Researcher: The target is a YfbU family protein from Bacillota, and the binder is a nanobody, numbered sequentially along its chain. What is the site like?

Target: MELTRVERIILANQYRILEALYPEDAESYANNRKALEEGFELHYSELFGSLSENELNSEECREVIEILNLYRALTFSYEELEDKSDLDEYAVMFRGFDLNDEYEGKRVIYARYFINDLDRFEELKYGKSYAECNSHSEMMPKYRRMLDKWQKLGKSFELTKDQIISIVK

Starting nanobody: QVQLQESGGGLVQPGGSLRLSCAASGFTFSKSFMYWVRQAPEKGLEWVSTIFFSGGVAYYKDSVKGRFTVSRDNAKNTLYLQMNSLKPEDAAQYYCATANLDDPLGGYRGQGTQVTVSS

Here is the predicted structure of the unmutated complex.
């Protein structure tokens, strides 16, 4: 990993501040600072161990949020139904994404962040303190079909029973 | 322009009650989700309750369930929060809010009303 001289001095100064703020970890921070000051390039990649190598881009983030909005529409519309026959409560529950899938795993982490850390879509926790958002199965192809159907209904939040059934199948 | 104005906050003793109101304008209130959120000193914004369009479906944070009741009057464009059995941990600035469905990161909230719980 390469760092510019400007990046090295900025990071070294940050580690100097951390040394002062957190004495119990100061030796570790000082070692990182020395690696940056002296230019020990082999050790630069270890400084980024907390950063994910892959990013979820803005369009992918918006798609996850749209899936959450869809499940809000499904959940609230289902709760308003007087006749719930032929429609299983679990069919309108947001199950998340597959944490073990290479492409869906990032979406699990983003849904957890948005719901649990940003405190949004609390109804999608279904009474639990933490939304795991781990379906243990691939969901994105199904979600994209559901989003297409919902779009054709004008992204309505007042769905009839037949419209809910149409979206979730 | 969306406008939300909270009122009804004040000082109350533990175990007491308050009723918050939120006057809404500048949007179709009867077709909007409405929320109550709160912020205590040195804490982040905390969701309290959500109410669906008709007022028949509502959700509550576990810590307030059974003590707080959210309601709405779509004819008056007004959201309410009845708070009973108030505890010191309920002391916060309370905001009513609605989503901006055209901006998934955005939303609207009022300036808030202060609830203080002390003997």
């Amino acid at each position: 990993m390469e760092l510019t001289r400007v990046e090295r001095i900025i990071l070294a100064n940050q580690y100097r501040i951390l040394e002062a703020l957190y004495p119990e970890d100061a030796e570790s921070y000082a070692n990182n600072r020395k690696a940056l000051e002296e230019g020990f390039e082999l050790h630069y990649s270890e400084l980024f161990g907390s950063l994910s190598e892959n990013e979820l881009n803005s369009e992918e983030c918006r798609e996850v949020i749209e899936i959450l909005n869809l499940y809000r529409a499904l959940t609230f519309s289902y709760e308003e139904l007087e006749d719930k026959s032929d429609l299983d409560e679990y069919a309108v529950m947001f199950r998340g994404f597959d944490l073990n899938d290479e492409y869906e795993g990032k979406r699990v982490i983003y849904a957890r962040y948005f719901i649990n850390d940003l405190d949004r879509f609390e109804e999608l926790k279904y009474g639990k303190s933490y939304a795991e958002c781990n379906s243990h199965s691939e969901m994105m192809p199904k979600y994209r079909r559901m989003l297409d159907k919902w779009q054709k209904l004008g992204k309505s939040f007042e769905l009839t029973k037949d419209q809910i059934i149409s979206i979730v199948k | 322009q969306v406008q939300l104005q909270e009122s009804g906050g004040g000082l109350v003793q533990p175990g007491g009650s308050l009723r918050l109101s939120c006057a809404a304008s500048g949007f179709t209130f009867s077709k909007s989700f409405m929320y109550w959120v709160r912020q205590a000193p040195e804490k982040g914004l905390e969701w309290v309750s959500t109410i669906f369009f008709s007022g028949g479906v509502a959700y509550y944070k576990d810590s307030v369930k059974g003590r707080f009741t959210v309601s709405r009057d779509n004819a008056k464009n007004t959201l309410y929060l009845q708070m009973n059995s108030l505890k010191p941990e309920d002391a916060a600035q309370y905001y009513c809010a609605t989503a901006n469905l055209d901006d998934p990161l955005g939303g609207y909230r009022g300036q808030g009303t202060q609830v203080t719980v002390s003997s």

Modeller: It spans helices and loops where phenylalanines lie among charged side chains, many of them acidic. Every structure and outcome here is a computed prediction, with no laboratory measurement behind it. Each variant is built on the best design so far and compared with it.

Researcher: What do Phe33Leu in CDR1 and Tyr59Lys in CDR2 do?

Modeller: The pair is predicted to be deleterious. Phe33 originally rests against target Arg72, Phe76 and Phe157, and Tyr59 against target Phe76, Glu79 and Glu123. The variant cannot be placed reliably, so blaming the loss of either ring is only an inference.

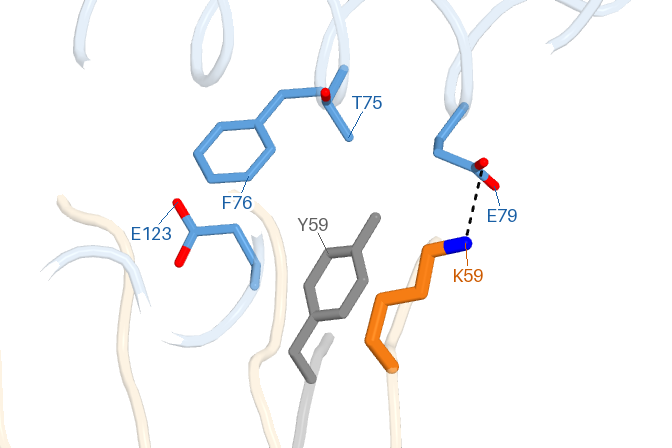
Tyr59Lys, with the old side chain gray, the new one orange, and target residues including Phe76, Glu79 and Glu123 blue. The close-ups each come from a single predicted structure, whose polar contacts are dashed; a bond that most other predictions lack is treated as absent in the text.

Researcher: And Phe52Asn in CDR2?

Modeller: It comes out far ahead in the prediction and is kept. Phe52 lay against target Phe76, Glu80 and Phe157. Asparagine still touches Phe76 and adds a hydrogen bond to Glu80, which suggests that a small amide suits this carboxylate better than a nonpolar ring does.

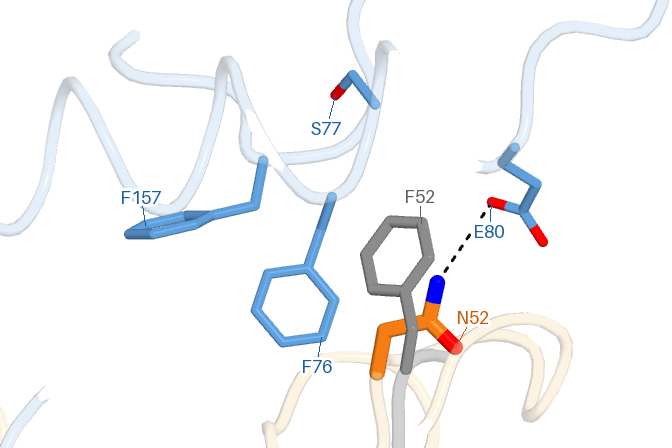
Phe52Asn beside target Phe76, Glu80 and Phe157.

Researcher: What about Ser54Thr in CDR2 with Pro104Tyr in CDR3?

Modeller: They are predicted to be strongly deleterious. Threonine preserves serine's hydrogen bond to target Glu80. Tyrosine keeps target Ile65 and trades Arg62 for Phe114, but loses proline's backbone hydrogen bond to target Arg120. A new salt bridge from binder Lys61 to target Asp119 does not compensate. Proline's rigidity may shape the loop, though neither substitution is isolated.

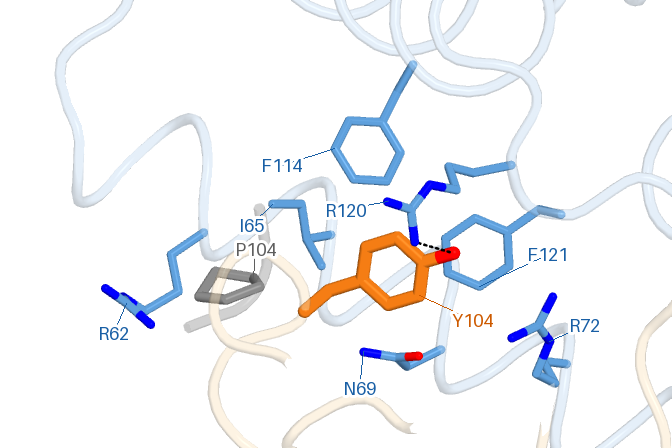
Pro104Tyr among target Arg62, Ile65, Phe114 and Arg120.

Researcher: How does Phe53Thr in CDR2 fare with Pro104Phe?

Modeller: This variant comes out behind in the prediction. Threonine gains a hydrogen bond to target Glu158 but gives up the ring's contact with target Phe157. Phe104, like tyrosine, reaches target Ile65 and Phe114 without bonding to Arg120. Either loss could outweigh the gains elsewhere, which join binder Tyr59 and Lys61 to target Glu79 and Asp119, respectively.

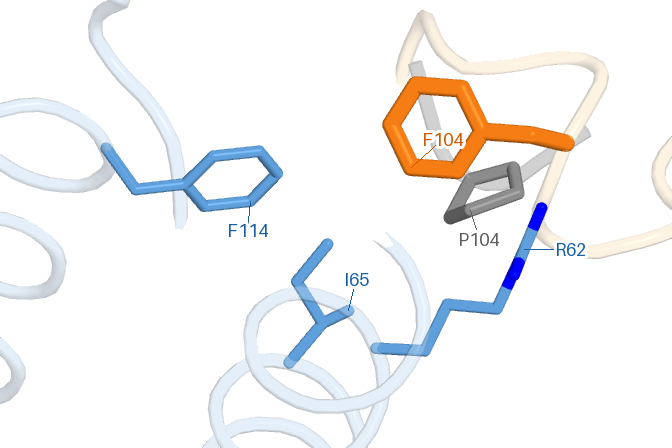
Pro104Phe near target Arg62, Ile65 and Phe114.

Researcher: And Phe33Tyr with Tyr35Gln, both in CDR1?

Modeller: They are predicted to destabilize the complex greatly. Tyr33 keeps phenylalanine's contacts and adds a hydrogen bond to the backbone of target Phe157. Gln35, however, loses tyrosine's hydrogen bond to target Arg72 and finds no lasting partner. Its shorter reach is a plausible cause, although binder Pro104 also parts from target Arg62.

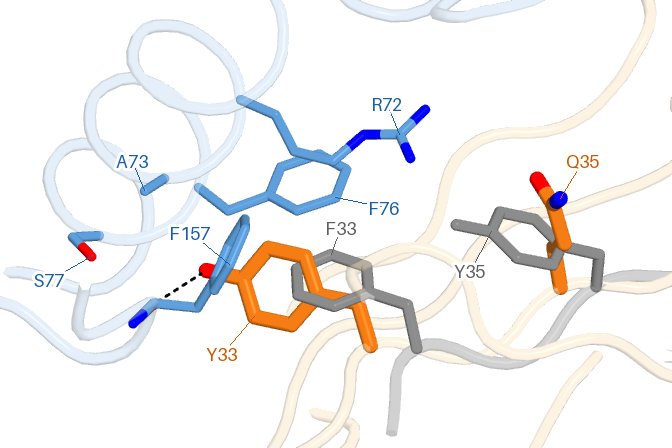
Phe33Tyr and Tyr35Gln with target Arg72, Phe76 and Phe157.

Researcher: What happens with Phe53Pro plus the CDR3 substitutions Ala99Asp and Leu105Gly?

Modeller: The combination is predicted to be about neutral and is not kept. Where alanine had no steady partner, Asp99 forms salt bridges with target Arg72 and Arg120. Against that, Pro53 abandons target Phe157 and Glu158, and binder Lys31 and Pro104 lose their bonds to target Glu158 and Arg120, respectively. Position 105 only grazes the target either way. Gains and losses may cancel.

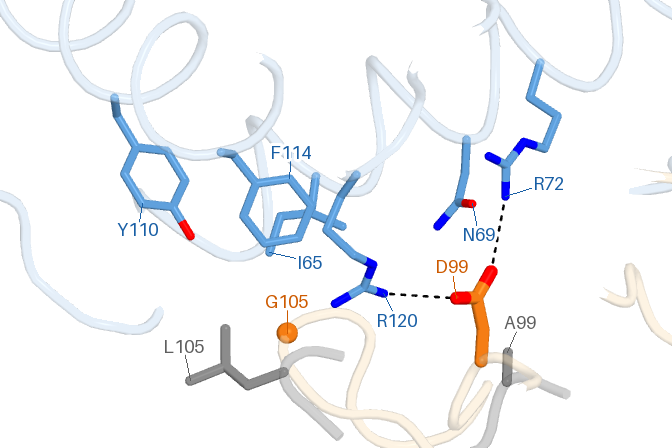
Leu105Gly and Ala99Asp near target Arg72, Phe114 and Arg120.

Researcher: What of Lys31Arg in CDR1 with Leu105Asn?

Modeller: The prediction puts it far behind. Arginine retains the salt bridge to target Glu158, and asparagine, like leucine, only brushes target Phe114 and Arg120. Binder Pro104 loses target Arg62, but the contacts do not explain so large a drop.

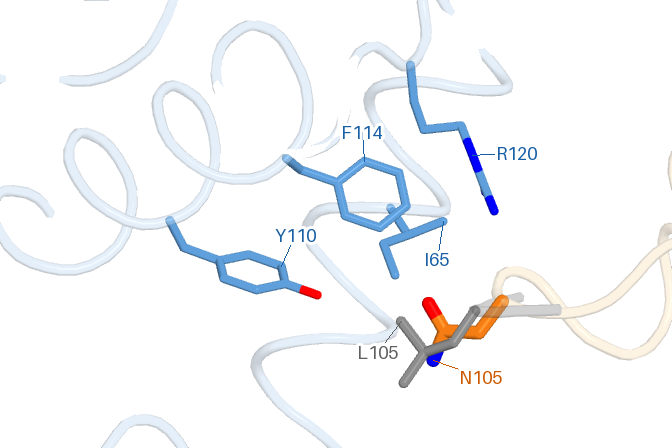
Leu105Asn near target Tyr110, Phe114 and Arg120.

Researcher: And Asp103Tyr in CDR3?

Modeller: It is predicted to be deleterious. Aspartate had no stable contact, and tyrosine merely skims target Arg62 and Arg120, while binder Pro104 again loses Arg62. In this version of the loop, the ring seems to find no surface to settle on.

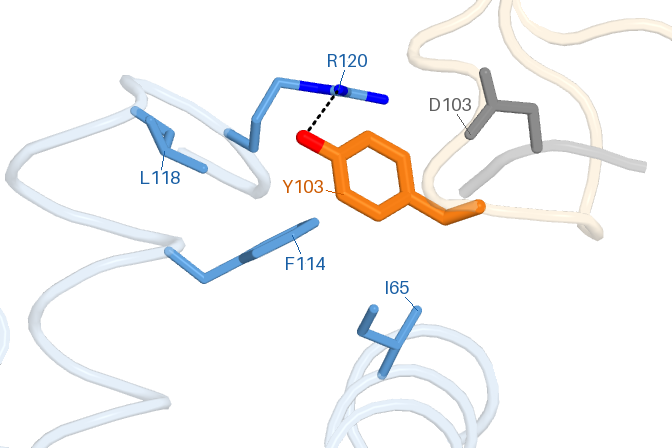
Asp103Tyr with target Ile65, Phe114 and Arg120.

Researcher: What do Asn52Phe and Leu105Trp do together?

Modeller: They come out far behind in the prediction. The variant removes the amide that bonded to target Glu80 and puts a bulky ring where leucine lightly touched target Tyr110, Phe114 and Arg120. Its modelled placement is too uncertain to describe new contacts.

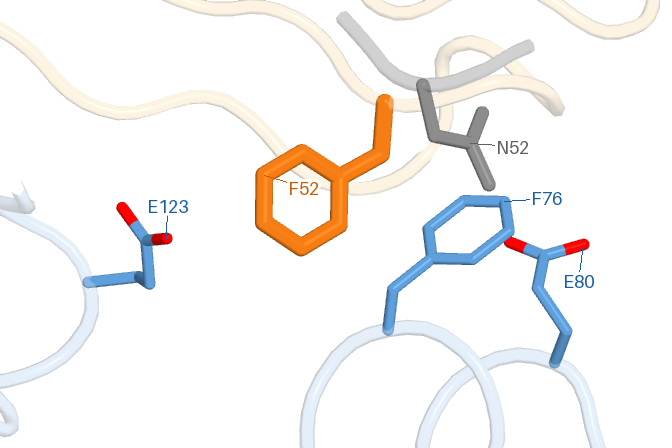
Asn52Phe near target Phe76, Glu80 and Glu123.

Researcher: How about Phe53Leu with the CDR3 substitution Gly107Tyr?

Modeller: The pair is predicted to be beneficial, and both carry forward. Leucine preserves the packing against target Phe157 and Glu158, so a ring appears unnecessary there. Where glycine had no steady contact, Tyr107 lies against target Arg120 and hydrogen bonds to it, a pairing that suits arginine's flat, polar end. Binder framework residue Trp47 also gains packing against target Asp119. Neither substitution can be credited alone.

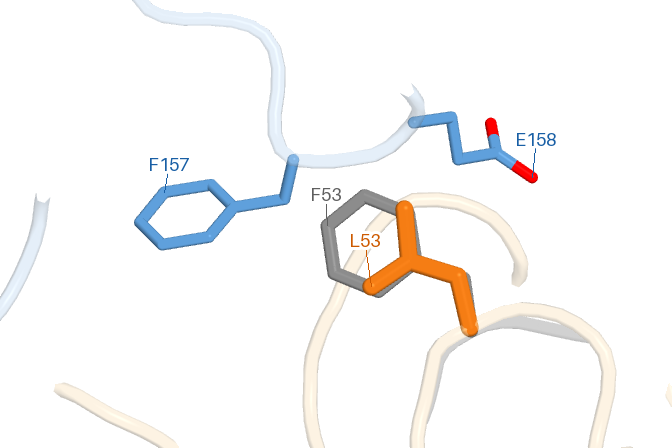
Phe53Leu beside target Phe157 and Glu158.

Researcher: What about Leu101Met, Asp103Tyr and Gly106Pro, all in CDR3?

Modeller: Together they are predicted to stabilize the complex, giving a new best design so far. Leu101 had no steady contact at this stage, whereas Met101 meets target Phe157 and makes a backbone hydrogen bond to target Asn69. Tyr103 now settles against target Ile65 and Phe114, while Pro106, like glycine, only grazes target Arg120. Elsewhere, binder Pro104 gains target Phe121, and binder Asp62 no longer sits near the like charge of target Glu122, though binder Tyr59 loses a hydrogen bond to target Glu79. Since Asp103Tyr alone fell behind, the changed neighbours may help seat its ring.

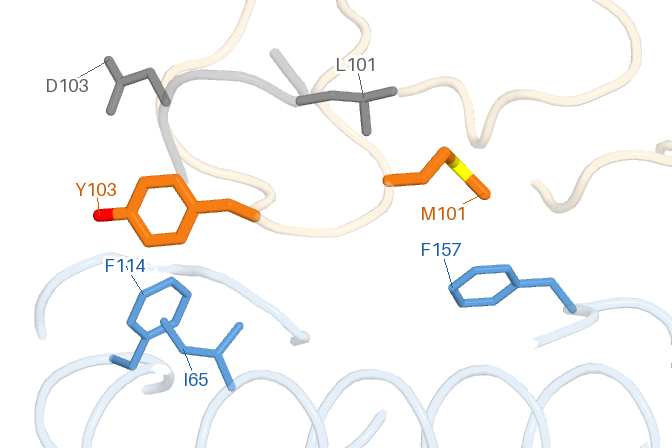
Leu101Met and Asp103Tyr with target Ile65, Phe114 and Phe157, the old binder overlaid on the new pose.

Researcher: And Leu53Asn with Pro104Val?

Modeller: That variant is predicted to be strongly deleterious. Asn53 hydrogen bonds to target Glu158 but loses Phe157, as threonine did. Val104 touches target Arg120 and Phe121 but lacks proline's backbone hydrogen bond. Both changes echo earlier losses, and either may be responsible.

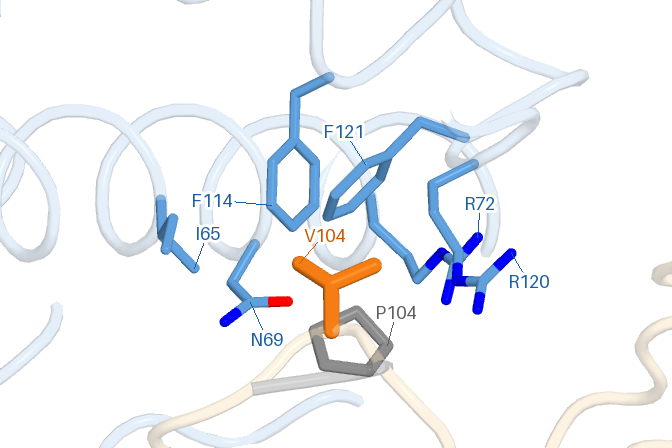
Pro104Val near target Arg120 and Phe121.

Researcher: How do Asn52Phe and Val57Trp fare in CDR2?

Modeller: They fall far behind in the prediction. Phe52 touches target Phe76 and Glu123, forfeiting the hydrogen bond to Glu80. Valine sat against target Phe76, Glu79 and Glu80; tryptophan bonds to the Glu79 backbone but leaves Phe76. Binder Leu53 also loses target Phe157, so the added bulk may displace the loop.

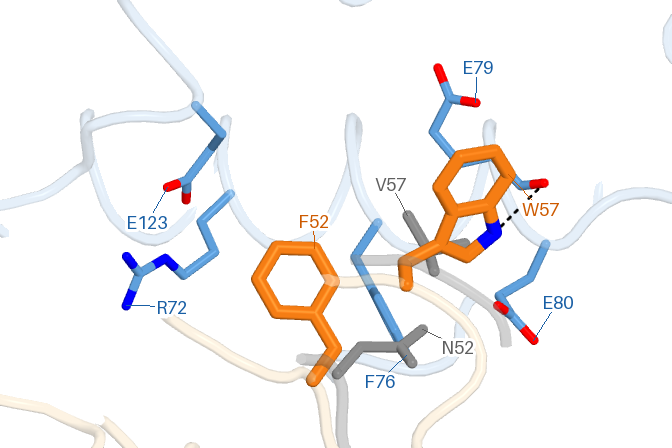
Val57Trp and Asn52Phe with target Phe76, Glu79, Glu80 and Glu123.

Researcher: What about Val57Lys, Leu105Gly and Tyr107Leu?

Modeller: They are predicted to destabilize the complex severely. In the best design so far, Val57 covers target Phe76, Leu105 now nestles against target Phe114, Leu118 and Arg120, and Tyr107 also leans on Arg120. Disrupted packing is a reasonable guess, but there is no dependable model of the new interface.

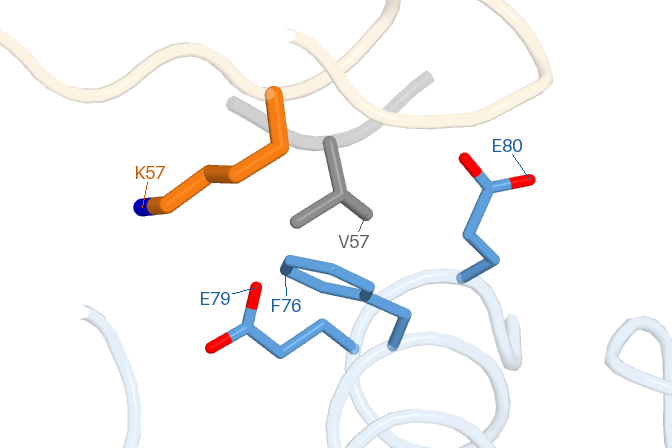
Val57Lys beside target Phe76, Glu79 and Glu80.

Researcher: And Asn52Phe, Met101Glu and Tyr107Leu?

Modeller: This variant comes out far behind in the prediction. Phe52 touches target Phe76, Glu80, Phe157 and Glu158, but cannot supply asparagine's hydrogen bond. Glu101 keeps the backbone bond to target Asn69 yet loses Phe157, an unlikely partner for a carboxylate, and Leu107 lets go of target Arg120. Binder Trp47, Leu53 and Tyr103 also lose contacts, while Lys31 regains its salt bridge. No single cause can be assigned.

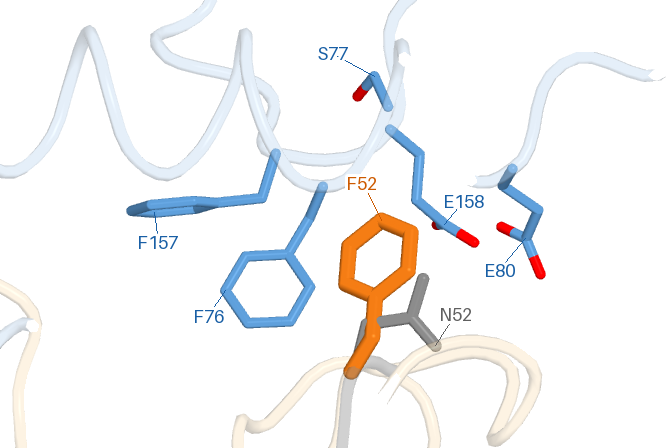
Asn52Phe among target Phe76, Glu80, Phe157 and Glu158.

Researcher: Which design is best overall?

Modeller: The one carrying Phe52Asn, Phe53Leu, Leu101Met, Asp103Tyr, Gly106Pro and Gly107Tyr. It comes out far ahead of the start in the prediction, with a confidently modelled interface.

Its sequence: QVQLQESGGGLVQPGGSLRLSCAASGFTFSKSFMYWVRQAPEKGLEWVSTINLSGGVAYYKDSVKGRFTVSRDNAKNTLYLQMNSLKPEDAAQYYCATANMDYPLPYYRGQGTQVTVSS

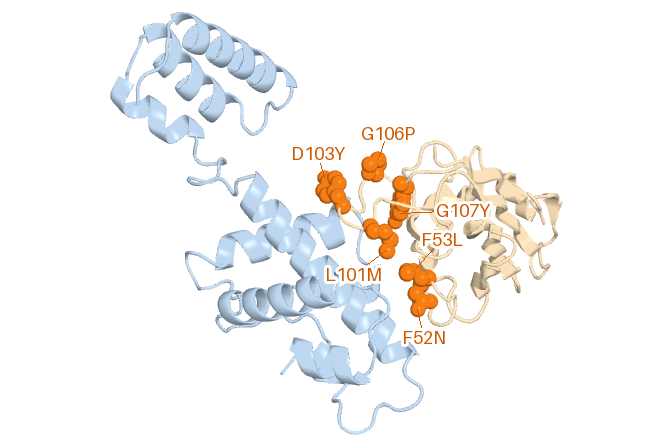
The final complex, with the target pale blue, the binder pale orange and side chains that differ from the start as orange spheres.

Researcher: So what does this target want from a binder?

Modeller: Around target Phe76 and Glu80, the predictions favor a small hydrogen-bonding side chain at binder position 52, where asparagine gives the only gain traced to a single substitution. Beside it, Ser54 bonds to the same glutamate and compact Val57 supplies packing. They also favor keeping binder aromatics Phe33, Tyr35 and Tyr59 around target Arg72 and Phe76, and hydrophobic Leu53 and Met101 against target Phe157. Binder Trp47 contacts target Asp119 and Glu122 but is never varied.

In CDR3, they favor Tyr103, Pro104, Leu105 and Tyr107 together, alongside Pro106, covering target Ile65, Phe114, Leu118, Arg120 and Phe121.

They disfavor phenylalanine at binder position 52 and, on evidence from combined substitutions only, polar residues at 53, tryptophan or lysine at 57, glutamate at 101, leucine at 107 and replacing Pro104. An added hydrogen bond or salt bridge often brings no predicted benefit when existing contacts are lost along the way.